Notebook on a minibinder for an STAS domain-containing protein

The target is an STAS domain-containing protein from Pseudomonadota; the chain used here may be one domain of it.

Target sequence: MTGNRPSRDAEAIAISDALTFDTVARMLAASESWFRPDAGPLTIDLAGATRVDSAGVALLLEWQERAERAGRKLNFVRAAEQVHQIVQVSGLGKALDLR
Starting binder sequence: GDKYIFTAYRVKDEEDDYVIGVLIYQKDGDPENAFAFIVRYDIEGDKIKTTSLFFRDEIIPKEEIKELLEEDPEILKVFEKLVEKIKSGEFEEQ

Every structure and every effect on binding below comes from computation, not from an experiment.

The first mutant is Y9N/I24M/A36S. In the starting binder, Y9 on strand 1 packs on target L61, Q64, E65, E68 and A95 and hydrogen-bonds to E68. I24 on strand 2 packs on F21, A55 and A58, while A36 on strand 3 only grazes S54. Scoring Y9N/I24M/A36S suggests poorer binding to the target, so the start remains the incumbent. N9 keeps just a light contact with E65, and M24 no longer packs on A58. S36 does gain a hydrogen bond to S54. The loss of the broad tyrosine contact may matter most, but the three replacements are not separated.

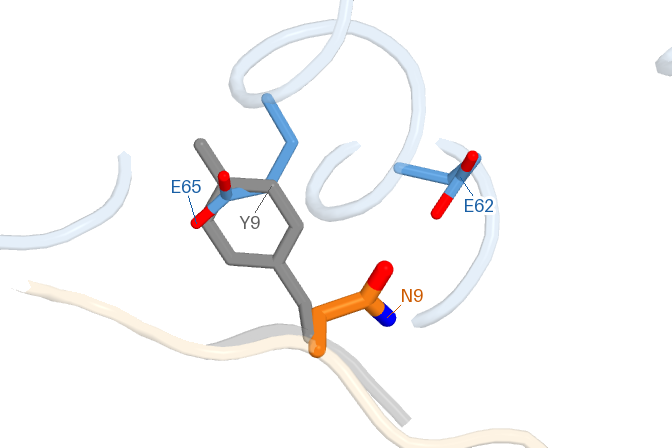
Close-up of Y9N, with the old side chain in gray, the new one in orange, and target residues E62 and E65 in blue. Here and below, any dashes link polar atoms that lie close in one sampled model; the text follows the consensus of the predictions, so the two can differ.

The next mutant is I20A, on strand 2. I20 packs on target L61 and L92. The I20A variant's predicted binding to the target outperforms the incumbent, and A20 is carried forward. The alanine itself touches L61, L92 and A95 only lightly. Elsewhere, binder E15 forms a salt bridge with target K94, R40 packs on G91 and R56 packs on F21. The smaller side chain may let these neighbors settle better, which would offset the contact lost at position 20.

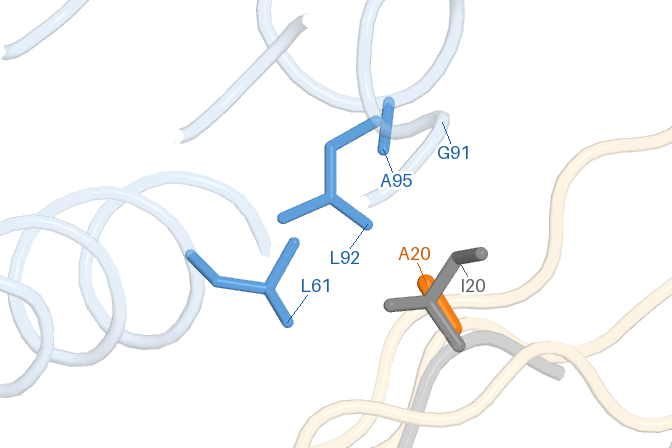
Close-up of I20A beside target residues L61, G91, L92 and A95.

R40F follows, on strand 3 of the A20 binder. R40 packs on target G91. Entry R40F, predicted effect: strongly unfavorable for binding. The incumbent stays. F40 packs on both G91 and L92, so the replacement itself gains contact, but binder I38 stops packing on S90. The bulky ring may crowd that neighbor, though this is a small change for so large a predicted drop.

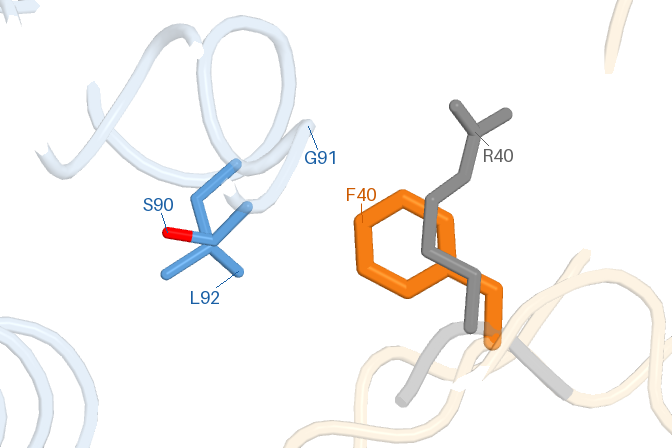
Close-up of R40F beside target residues S90, G91 and L92.

I38V is made two positions away on the same strand. I38 packs on target S90 and L92. Model output for I38V: strongly impaired binding to the target. The replacement is dropped. V38 still packs on the same two residues, while binder R56 loses its packing on F21. Valine is one carbon shorter and may fill the site less well, but the listed contacts do not account for the size of the effect.

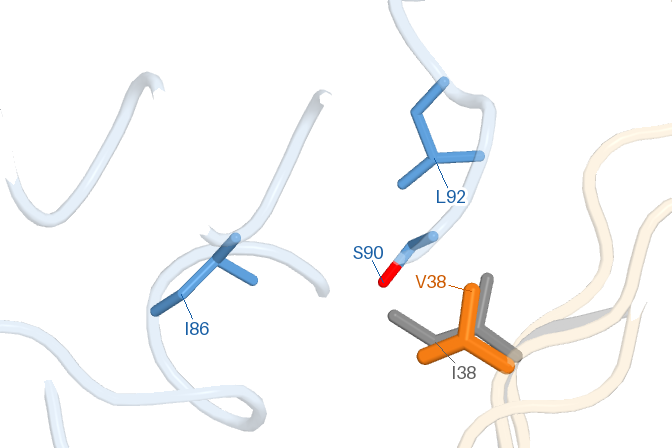
Close-up of I38V beside target residues I86, S90 and L92.

A8V is on strand 1, where A8 makes only a light contact with target E65. The A8V variant's predicted affinity for the target decreases sharply, and A8 is kept. V8 touches E65 just as lightly. Binder Y18 gains a side-chain hydrogen bond to the backbone of G91, but P31 and R56 both lose their packing on F21. With so little target contact at position 8, the added bulk may be disturbing the binder itself.

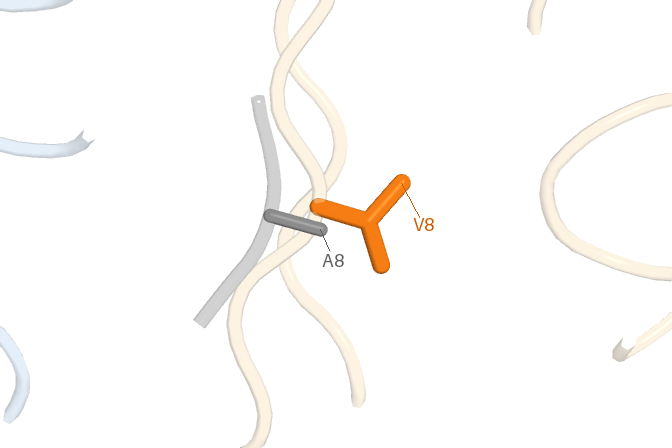
Close-up of A8V, with no target residue near enough to be drawn.

E15A is in the loop after strand 1. E15 holds a salt bridge with target K94. Scoring E15A suggests poorer binding to the target, and E15 is retained. A15 only brushes K94, and binder R56 again loses its packing on F21. The simplest reading is that removing a negative charge opposite a lysine costs a favorable attraction.

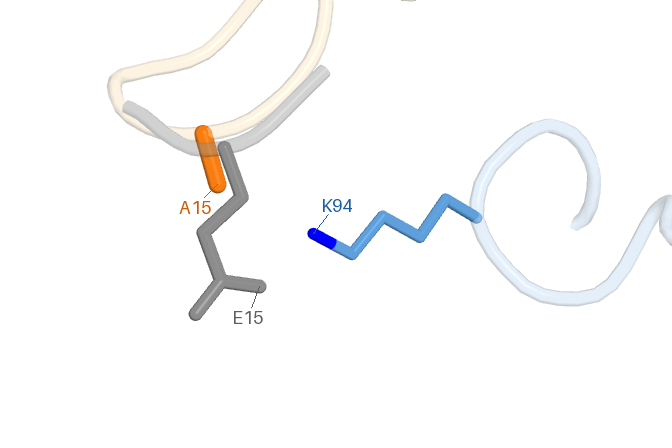
Close-up of E15A beside target residue K94.

I24L returns to strand 2. I24 packs on target F21, A55 and A58. The I24L variant's predicted binding to the target outperforms the incumbent by a wide margin, and L24 joins A20 in the new incumbent. L24 packs on the same three residues. Elsewhere, binder Q26 now packs on F21, F54 adds V89, and R56 forms a salt bridge with D53. Leucine and isoleucine are equally greasy and equal in size, so the difference in branching may give a better fit here.

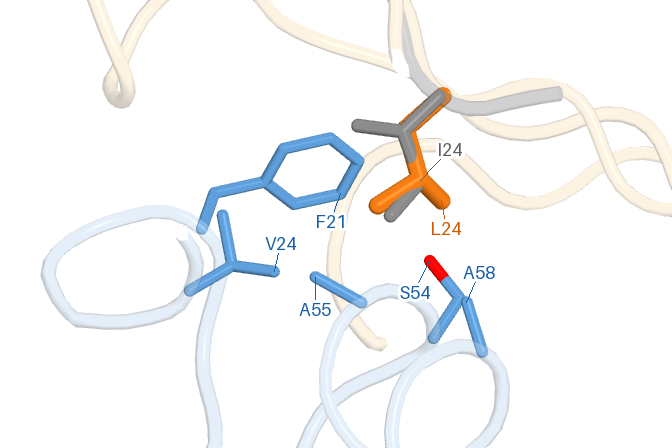
Close-up of I24L beside target residues F21, V24, S54, A55 and A58.

Y9H/E15Y/F35M is built on that binder. Y9 has its broad packing and its hydrogen bond to target E68, E15 its salt bridge with K94, and F35 on strand 3 a slight contact with F21. Entry Y9H/E15Y/F35M, predicted effect: strongly unfavorable for binding. None of the three is kept. H9 holds on to L61, Q64, E68 and A95 and hydrogen-bonds to E65 and E68, but Y15 only skims K94. M35 touches F21 as slightly as before. The new contacts of Q26, F54 and R56 disappear, although binder D57 gains a salt bridge with R51. Loss of the charge pair at K94 may contribute; the grouping prevents a firmer assignment.

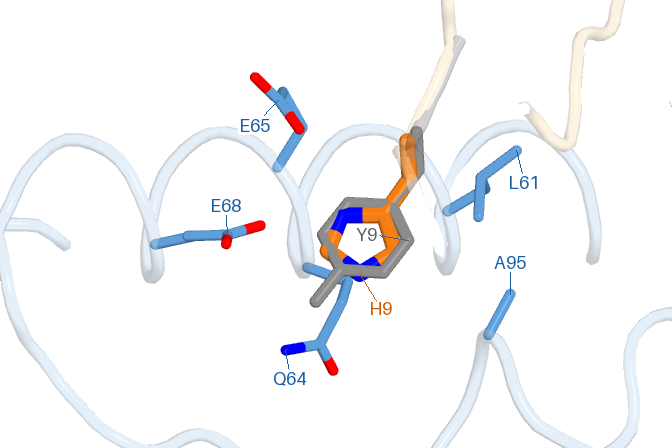
Close-up of Y9H beside target residues L61, Q64, E65, E68 and A95.

I38K tests strand 3 again, where I38 packs on target S90 and L92. Model output for I38K: strongly impaired binding to the target. I38 stays. The model does not settle on a reliable placement for this mutant, so no new contacts can be read. A charged lysine is probably a poor substitute for a greasy side chain beside L92.

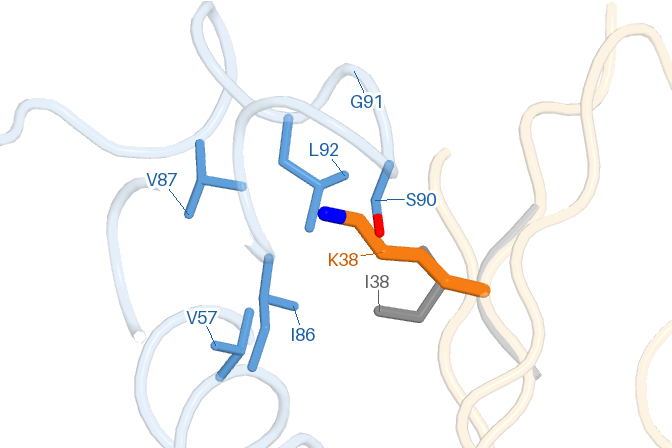
Close-up of I38K, laid onto the earlier pose, near target residues V57, I86, V87, S90, G91 and L92.

V11F is on strand 1, where V11 packs on target K94 and A95. The V11F variant's predicted affinity for the target is maintained, at about the incumbent's level, and the replacement is not carried forward. F11 packs on the same two residues. Binder A20 gains packing on L92, while I59 loses Q85. Both side chains are nonpolar, and this edge of the interface seems to accept either size.

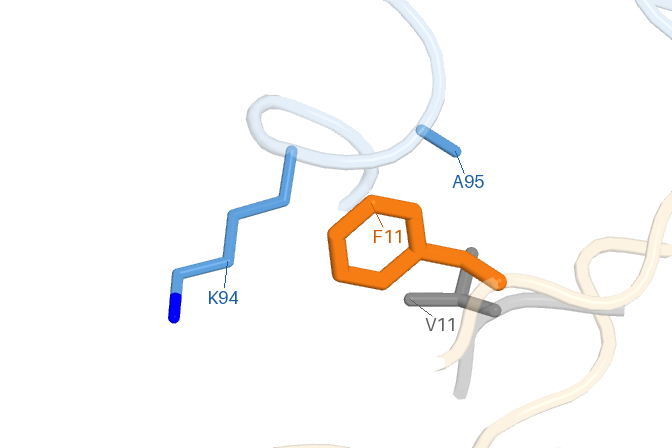
Close-up of V11F beside target residues K94 and A95.

A8V is tried again, now with L24 present. In this incumbent, A8 lightly touches target L61 and E65. Scoring A8V suggests much poorer binding to the target, and A8 remains. This time no dependable placement emerges, so the contacts cannot explain the result. The repeat fits the earlier suspicion that extra bulk at position 8 is poorly tolerated.

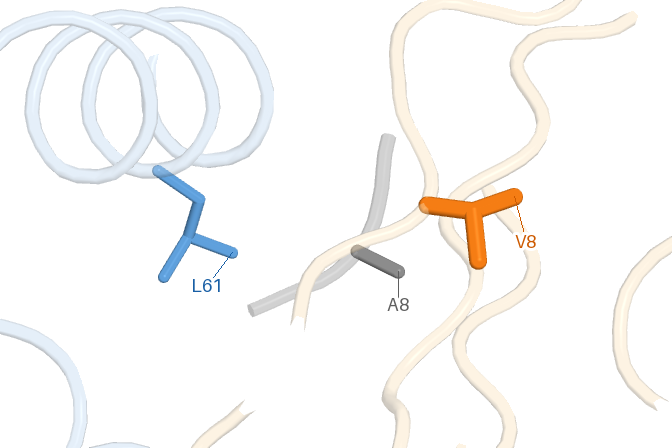
Close-up of A8V near target residue L61.

The mutant A34L/I38S/D57R spans strand 3 and a loop. A34 packs on target F21, and I38 on S90 and L92. D57 packs on D53, and its backbone hydrogen-bonds to Q82. The A34L/I38S/D57R variant's predicted binding to the target underperforms the incumbent by a wide margin, and all three replacements are dropped. The modelled placement is too uncertain to give new contacts. Serine removes most of the greasy surface at position 38, a plausible part of the loss, but the shares of the three cannot be told apart.

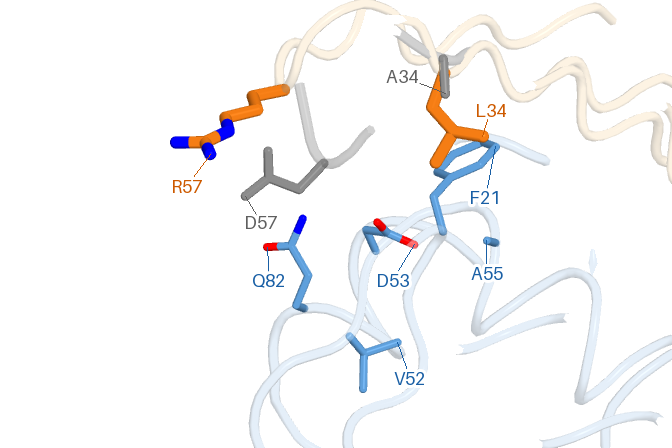
Close-up of D57R and A34L, laid onto the earlier pose, near target residues F21, V52, D53, A55 and Q82.

T7I/D13N/E15D gathers three replacements in and just after strand 1. T7 packs on target A58, L61 and E62 and hydrogen-bonds to E62, while D13 and E15 each form a salt bridge with K94. Entry T7I/D13N/E15D, predicted effect: strongly unfavorable for binding. The incumbent is unchanged. Again the pose is too unsure to yield contacts. Isoleucine cannot make the side-chain hydrogen bond and asparagine lacks the negative charge, so either loss could contribute.

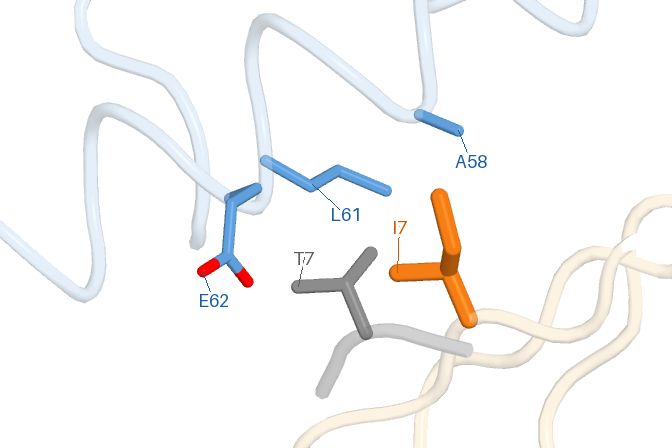
Close-up of T7I near target residues A58, L61 and E62.

L24R/A34L/T50N follows. L24 packs on target F21, A55 and A58, A34 packs on F21, and T50 on strand 4 lightly touches S90. Model output for L24R/A34L/T50N: strongly impaired binding to the target. L24, A34 and T50 are kept. R24 packs on A58 and E62 and forms a salt bridge with E62, L34 packs on V24, and N50 has no steady target contact. The whole pose shifts, and binder I5 loses V24 and L28. Putting a charge in a greasy site may be costly even with a partner nearby, but the grouping leaves this open.

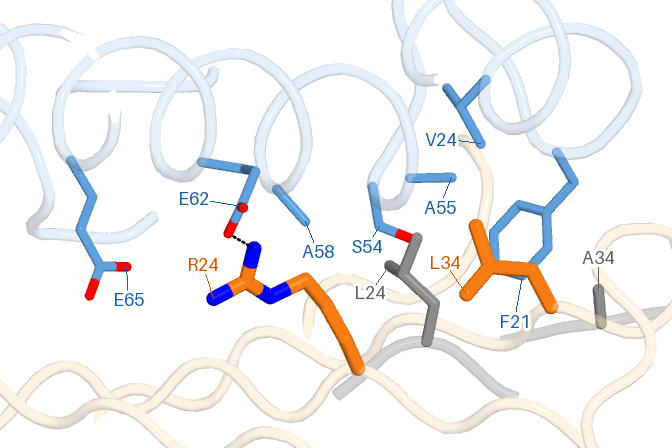
Close-up of L24R and A34L near target residues F21, V24, S54, A55, A58, E62 and E65.

D57G isolates the loop position. D57 packs on target D53, and its backbone hydrogen-bonds to Q82. The D57G variant's predicted affinity for the target decreases sharply, so D57 stays. G57 makes only faint contacts with F21, D53 and S54. Binder T7 no longer packs on A58, nor F54 on V89. Glycine has no side chain and allows a looser loop, which may be why contacts slip here and elsewhere.

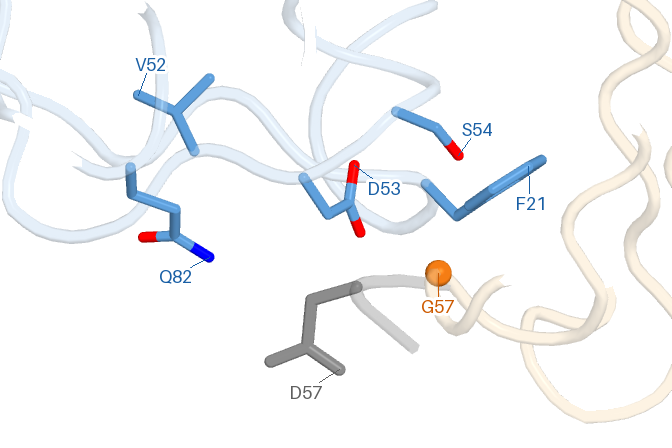
Close-up of D57G beside target residues F21, V52, D53, S54 and Q82.

F54Y is on strand 4, where F54 packs on target S54, I86 and V89. Scoring F54Y suggests much poorer binding to the target, and F54 is retained. Y54 packs on S54 and I86 and gains a hydrogen bond to S90, but loses V89. Binder I5, T7 and R56 also lose packing on V24, A58 and F21, respectively. The added polar hydroxyl may suit this largely greasy patch poorly, despite its new hydrogen bond.

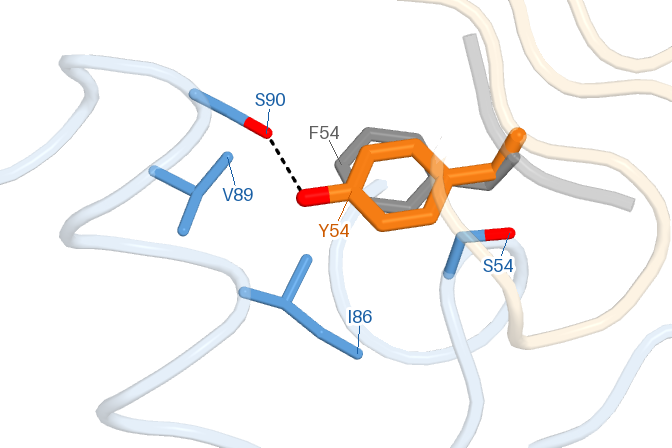
Close-up of F54Y beside target residues S54, I86, V89 and S90.

V22I/R40L/T50K changes three strands. V22 packs on target A58, R40 packs on G91, and T50 lightly touches S90. The V22I/R40L/T50K variant's predicted binding to the target outperforms the incumbent, and all three replacements are carried forward. I22 reaches L61 as well as A58, and L40 still packs on G91. The K50 side chain packs on S90 and hydrogen-bonds to the backbone of V89. Extra greasy contact and a new polar contact may both help, but the gain belongs to the group.

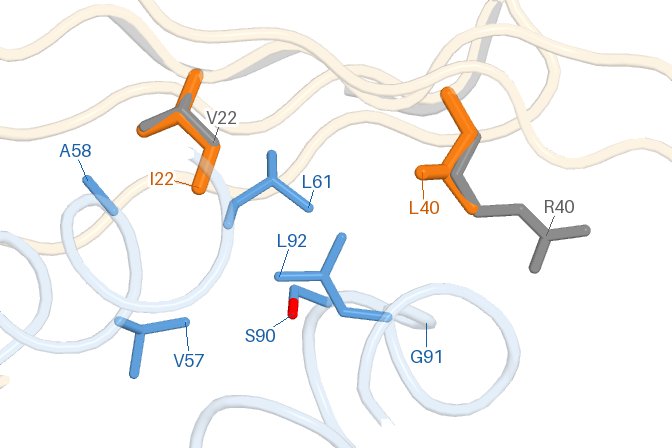
Close-up of V22I and R40L beside target residues V57, A58, L61, S90, G91 and L92.

E92K lies in the C-terminal loop, where E92 lightly touches target R69. Entry E92K, predicted effect: neutral for binding. It is not carried forward. K92 touches R69 just as lightly. Reversing the charge might be expected to matter beside an arginine, but the contact is probably too slight for it to count.

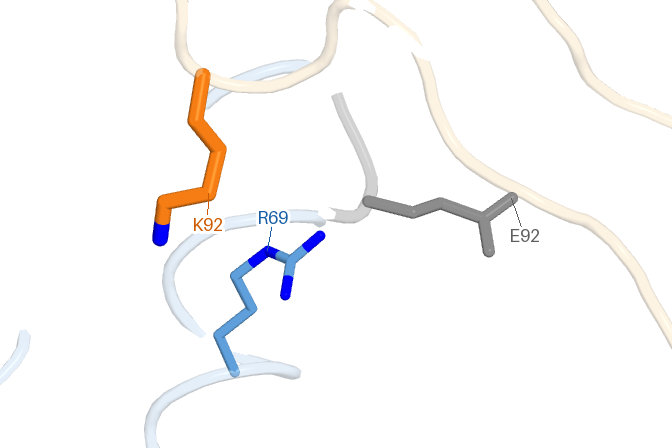
Close-up of E92K beside target residue R69.

The best design overall is therefore the V22I/R40L/T50K mutant, which also carries I20A and I24L. It is predicted to bind far better than the start.

Final binder sequence: GDKYIFTAYRVKDEEDDYVAGILLYQKDGDPENAFAFIVLYDIEGDKIKKTSLFFRDEIIPKEEIKELLEEDPEILKVFEKLVEKIKSGEFEEQ

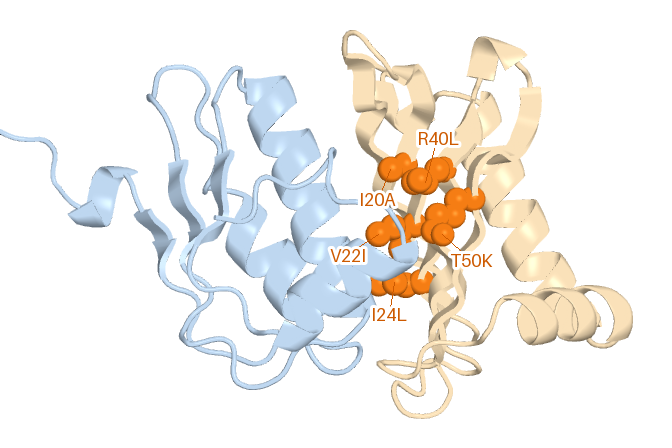
The whole final complex, with the target in pale blue, the binder in pale orange, and the side chains that differ from the start as orange spheres.

Taken together, the predictions favor a binder that sets a greasy strand face against this target and places charges at its edges. Position 24 wants leucine against target F21, V24, A55 and A58; isoleucine is much weaker there, and methionine and arginine appear only in losing groups. Position 38 wants isoleucine beside S90 and L92, since valine and lysine each fail alone. Position 54 wants phenylalanine against S54, I86, V89 and S90, without tyrosine's hydroxyl.

Size matters too. Alanine is favored over isoleucine at position 20, and over valine at position 8. At position 40, phenylalanine is strongly disfavored, while leucine sits in a winning group. Isoleucine at 22 and lysine at 50 share that group, so their separate worth is unknown.

Target K94 calls for acidic side chains. D13, E15 and D16 all pair with it in the final model, though only the loss of E15 is tested alone. D57 should also stay, as glycine there is strongly disfavored. Y9 and T7 make broad contacts with the target helix around L61 and E62, and keeping them is prudent, although their replacements were tested only in groups. Positions 11 and 92 look more forgiving: one larger nonpolar side chain and one reversed charge, respectively, leave predicted binding about the same.